Client: The target is a pilus assembly protein from a Planctomycetales bacterium.

Target sequence: MRTYISRSKRPGRRRRGALTVEFALTAPLAFFLFFSALEFGRMNMVRHSMENAAYEGVRRGLVPNTTEAEVRAAAQSVLDVVSVKKPSIQIRDATDEITVTVSANFNDQGWFAPLIFYNKTLSSTLTMSKDKTG

Starting binder: NREQKEFYLDVRRRFDRLTDLTVRRIERLIRRAEAAGEDGREVVRAARRLLRIVQEEAAAIRAMIEAQIREAD

Backbone model:
Amino acid sequence: MRTYISRSKRPGRRRRGALTVEFALTAPLAFFLFFSALEFGRMNMVRHSMENAAYEGVRRGLVPNTTEAEVRAAAQSVLDVVSVKKPSIQIRDATDEITVTVSANFNDQGWFAPLIFYNKTLSSTLTMSKDKTG
Amino acid sequence: NREQKEFYLDVRRRFDRLTDLTVRRIERLIRRAEAAGEDGREVVRAARRLLRIVQEEAAAIRAMIEAQIREAD
């Protein structure tokens, strides 16, 4: 008996093809976890640079007759080493102390939109006394 | 520092969500491929290998986030 060929005679091929497509769509999602590790490493690099920038800014500001522009440049030079993008450097230069606050949004720091640090703001603040004695 | 601790707690929450979505998707694929018998055998093998890698990588990354939470406490 010759039966007319119908698509129901190939259920295994259709099922195998659908499973292969589903795997192909699923496998790339695993790379997002790998990218999270890279993202974490970049975040650590930026955070340490911001801490060092705040420190260098404050140290420069303790030098007599230092301008705000010089304090900003000292902090900026540290951030430039690791290419921190769009940093905010806020300087409060009071009579008896100086404070430098460095902040940046992590969205600006990577090659692509971050996954676990999306729209997180990093900030580092340091204050030192302007003791002229000694 | 409470603010720094909350920062990493939120990061952990986001990471756990990403991990859970990924693991659940792979487990669903494995169940469907097992139901297909011989037709799904290659997919079962590949997906189980992928799941193992994902779980190992996720555990390592999560441990790093946990260390930051402890440092912030």

Consultant: All structures and binding effects here are computed predictions, not laboratory measurements.

Client: Binder L18 rests against target F32 and L33, while D39 touches target G12 and forms a salt bridge with R16. Is L18W+D39T an upgrade or a downgrade?

Consultant: A large predicted downgrade, with no reliable binding pose. Tryptophan may be too bulky, and threonine cannot keep the salt bridge. The starting binder remains the parent, our best design so far.

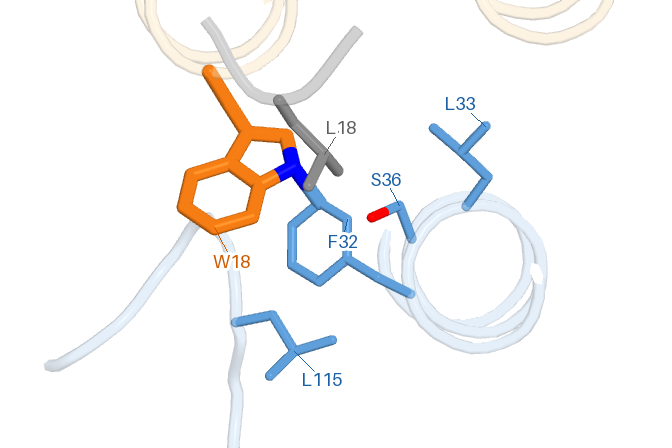
L18W near target F32, L33 and L115, with the old side chain gray, the new one orange and the target's residues blue. Only one of the repeated predictions is pictured each time, with dashes for its possible hydrogen bonds; the text counts only contacts that most of the models share.

Client: F15 contacts target L33, S36 and I116, and A46 meets target F23. How does F15P+A46R compare with the parent?

Consultant: It is predicted to bind worse. R46 still meets target F23, but P15 keeps only target I116. Proline probably distorts the first helix.

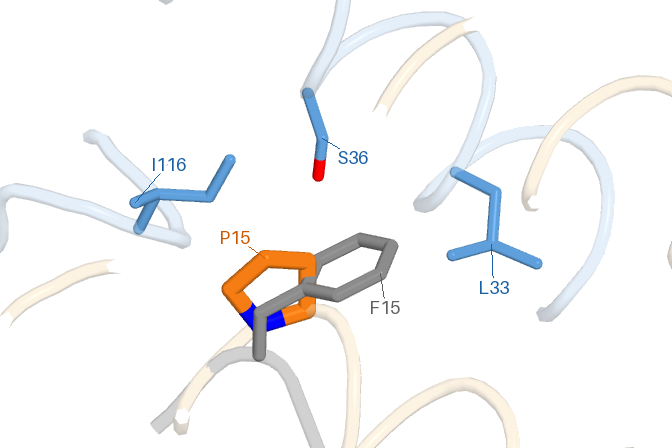
F15P beside target L33, S36 and I116.

Client: Binder R14 lies against target I116 and K120 and hydrogen-bonds to Y118's backbone. I61 touches target A37, and Q68 target F40. Is binding lower or higher after R14G+I61T+Q68E?

Consultant: Lower, as modelled. T61 keeps its contact and E68 hydrogen-bonds to target N44 and H48, but G14 lets go of the target loop. That loss may outweigh the new bonds.

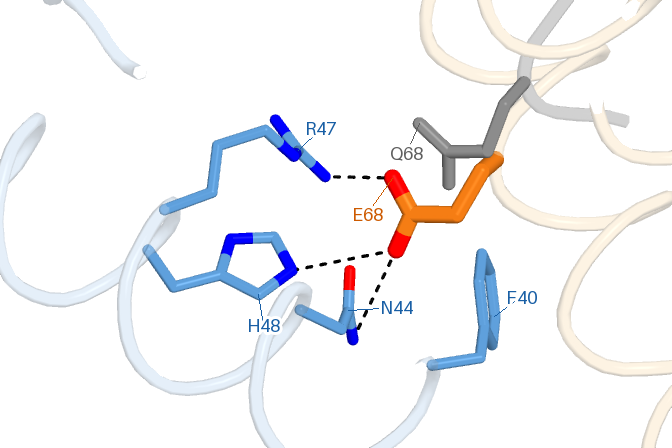
Q68E among target F40, N44, R47 and H48.

Client: R14I+V54R changes that same arginine, plus a valine touching target A30 and L33. Upgrade or downgrade?

Consultant: A steep predicted downgrade, without a convincing pose. Isoleucine lacks arginine's side-chain hydrogen bonding, and R54 likely pushes charge into a nonpolar patch.

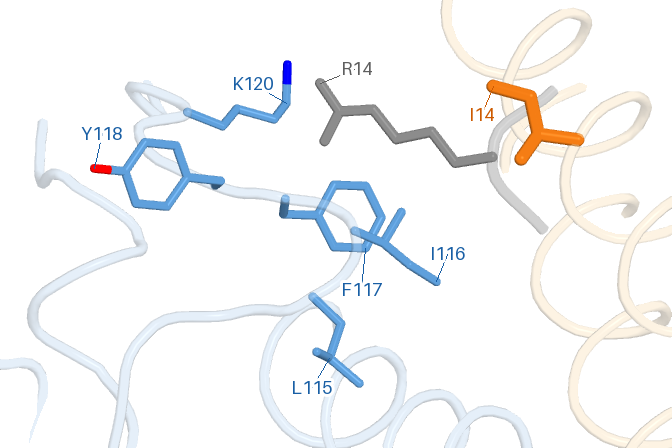
R14I beside target I116, Y118 and K120.

Client: D10 forms a salt bridge with target K120, and T19 grazes target L33. How does D10E+T19N compare?

Consultant: Expected binding is worse, and the pose is uncertain. Glutamate keeps the charge and T19 makes little contact, so the contacts offer no clear explanation.

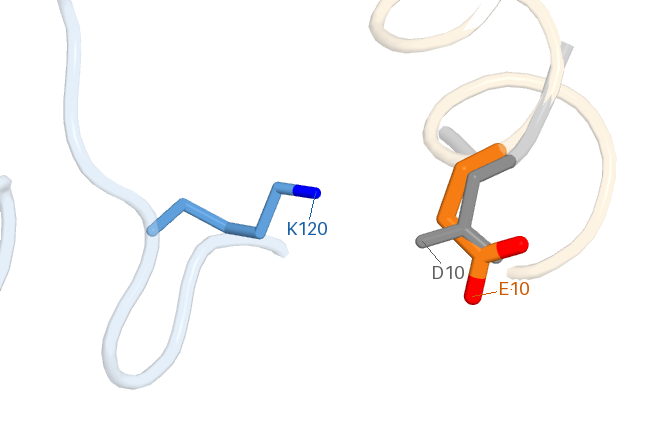
D10E beside target K120.

Client: With R14 on the target loop and A46 against target F23, is binding lower or higher after R14P+A46L?

Consultant: Much lower in the prediction, with no dependable pose. Proline probably both disrupts the helix and releases the loop, which obscures leucine's effect.

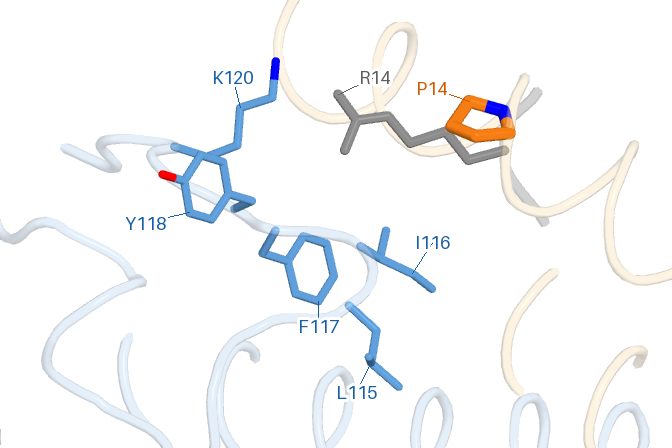
R14P near target I116, Y118 and K120.

Client: T19 and I26 only brush target L33 and T26 respectively, while Q68 leans on target F40. Is T19A+I26L+Q68N an upgrade or a downgrade?

Consultant: A predicted upgrade, so this design becomes the parent. L26 settles against target T26, and binder L21 takes over from R25 against target L29. A19 and N68 make only glancing contact. Closer packing and alanine's preference for helices may help, though no swap is isolated.

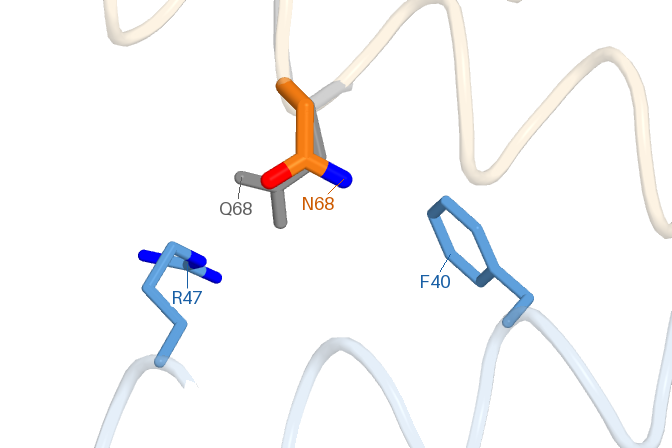
Q68N beside target F40 and R47.

Client: F7 sits against target F117, K120 and L122, A36 touches target R15, and G40 grazes target L19. How does F7E+A36E+G40Y compare with the new parent?

Consultant: It is predicted to bind far worse and has no trustworthy pose. Trading F7's ring for a charge likely sacrifices nonpolar packing, and Y40 may not fit.

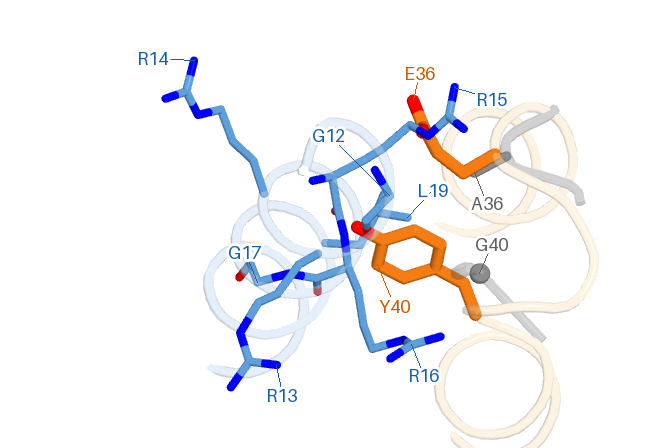
G40Y+A36E laid onto the earlier design's pose, near target R15, R16 and L19.

Client: V11 touches target I116 and F117, F15 spans target L33, S36 and I116, and E57 skims target F34. Is binding lower or higher after V11L+F15S+E57W?

Consultant: Far lower, as computed, with no clear placement. Small, polar serine may leave a greasy patch uncovered, or the two larger residues may crowd the interface.

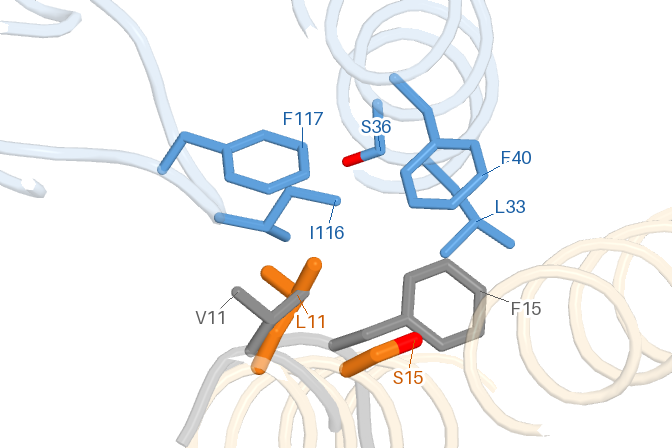
V11L+F15S laid onto the earlier design's pose, near target L33, I116 and F117.

Client: Y8 touches target M43 and hydrogen-bonds to R47, while L50 nestles among target F23, A27 and A30. Is Y8M+L50W an upgrade or a downgrade?

Consultant: A major predicted downgrade, leaving the pose unresolved. Methionine lacks tyrosine's hydroxyl, and tryptophan probably overfills the space against the target helix.

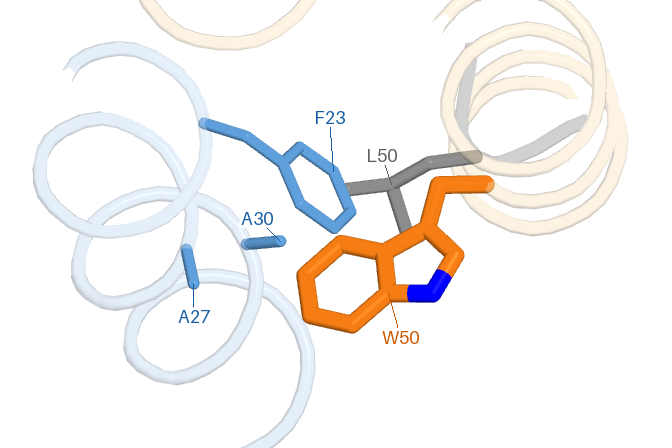
L50W among target F23, A27 and A30.

Client: L18N+R25Q+L50Q replaces the leucines facing target F32 and F23, plus an arginine skimming target T26 and L29. How does it compare?

Consultant: Modelled binding is much worse, and no credible pose emerges. Polar amides are likely poor substitutes for leucine on this water-repelling surface.

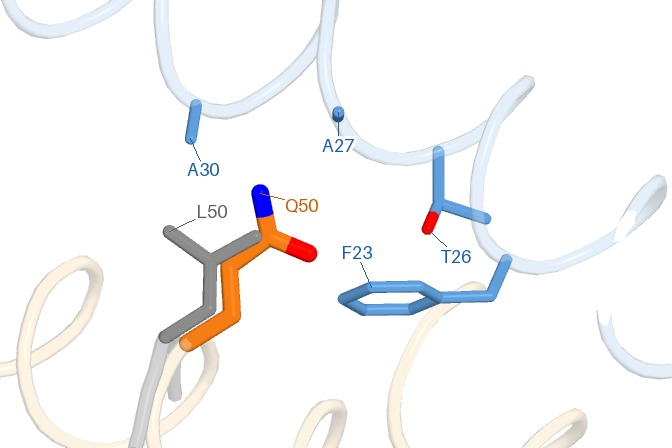
L50Q near target F23, T26, A27 and A30.

Client: In this parent, R14 hydrogen-bonds to the backbone of target I116 and Y118, and A33 touches target L19. Is binding lower or higher after R14W+A33W?

Consultant: Much lower by prediction, with no settled pose. Tryptophan is unlikely to reproduce those bonds, and may not fit where alanine sits.

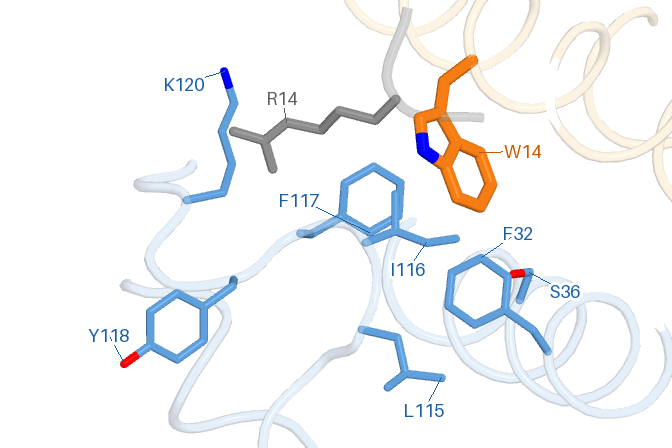
R14W near target F32, I116, Y118 and K120.

Client: R14Q+I53S changes that loop-binding arginine and an isoleucine with no lasting target contact. Upgrade or downgrade?

Consultant: A predicted downgrade. Q14 only brushes target I116, S53 stays off the target, and F15 loses target S36 and I116. Glutamine may be too short to replace arginine.

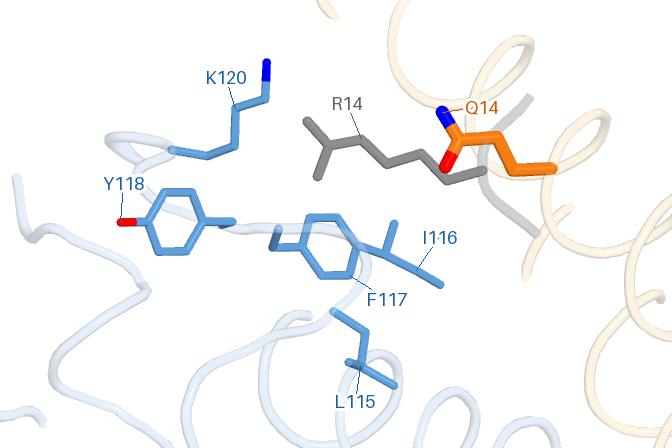
R14Q beside target I116, Y118 and K120.

Client: F15 still covers target L33, S36 and I116, A36 touches target R15, and E57 grazes target F34. How does F15M+A36Q+E57F compare?

Consultant: It is expected to bind comparably, so the parent stays. Q36 hydrogen-bonds to the backbone of target R15, and F57 meets target F34 and A37. However, M15 makes only light contact and D10 loses its salt bridge, so gains and losses plausibly cancel.

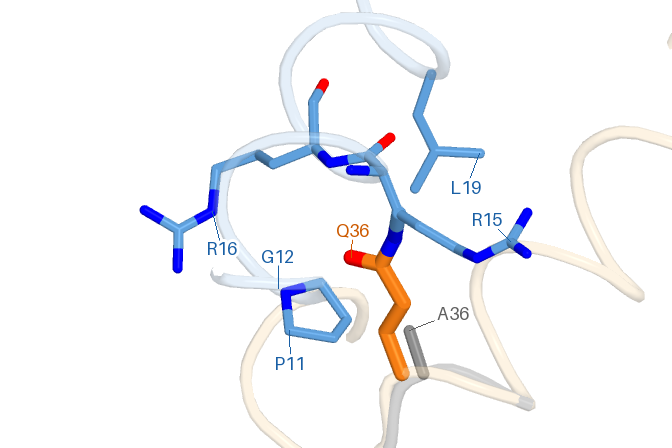
A36Q near target R15 and L19, with the old binder laid onto the new pose.

Client: F15L+L26F changes that same phenylalanine and the leucine against target T26. Is binding lower or higher?

Consultant: Higher in the prediction, making this design the parent. L15 only grazes target L33 and I116, while F26 stays against target T26. Binder L29 now reaches T26 too, R25 regains target L29, and I61 adds target S36, though L21 and L50 lose some contact. Moving bulk along the helix may seat the binder better, but neither swap earns the credit alone.

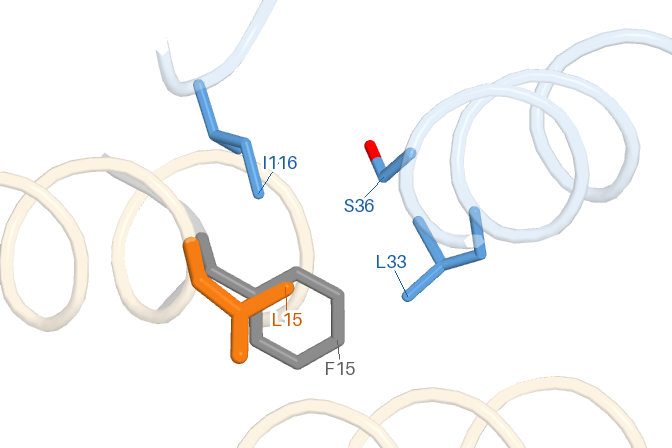
F15L beside target L33, S36 and I116.

Client: L18 touches target F32 and L33, R28 brushes target E22, and binder L29 meets target E22, F23 and T26. Is L18Y+R28K+L29M an upgrade or a downgrade?

Consultant: A modelled downgrade. Y18 keeps target F32 but trades L33 for L115, K28 makes no stable contact, and M29 keeps leucine's partners. Tyrosine may fit the target helix less well.

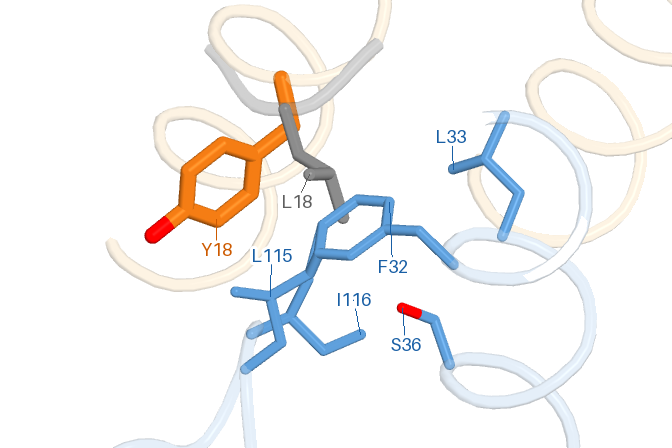
L18Y near target F32, L33 and L115.

Client: Y8 engages target M43 and R47, L18 target F32 and L33, and A36 target R15. How does Y8W+L18N+A36Y compare with the parent?

Consultant: It is predicted to bind far worse, with no reliable placement. Losing Y8's hydroxyl and L18's nonpolar packing could both contribute.

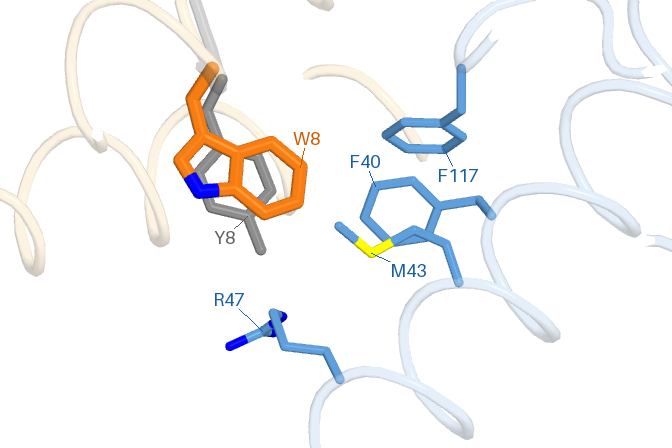
Y8W among target F40, M43, R47 and F117.

Client: Which design is best overall?

Consultant: The one carrying F15L+T19A+I26F+Q68N, predicted to bind far better than the start, with a confidently modelled interface.

Final sequence: NREQKEFYLDVRRRLDRLADLTVRRFERLIRRAEAAGEDGREVVRAARRLLRIVQEEAAAIRAMIEANIREAD

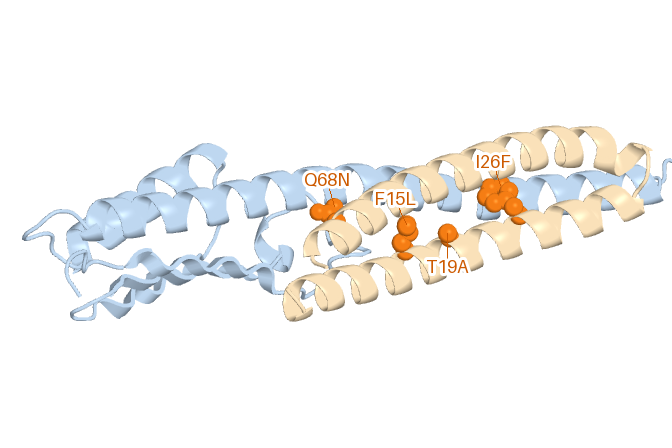
The final complex, with the target pale blue, the binder pale orange and side chains that differ from the start as orange spheres.

Client: What does this target want from a binder?

Consultant: The predictions favor a well-fitted nonpolar face along the target's helical stretch from L19 to F40. Binder L18 and L50 appear to suit leucine, since designs with aromatic or polar replacements lose ground. Small A33, A46 and V54 lie against the same surface, and M64 and I65 cover target F40. Leucine at binder position 15 is favored together with phenylalanine at 26.

At the target loop, the predictions favor nonpolar F7 and V11, plus R14 for its backbone hydrogen bonds. Every design replacing that arginine fares worse. They also favor keeping binder Y8, D10, R32 and D39 paired with target R47, K120, E22 and R16 respectively.

Because the swaps come in groups, these preferences are inferences. They argue against prolines within the first helix, charged or polar residues in the middle of the nonpolar face, and tryptophan where smaller side chains already fit.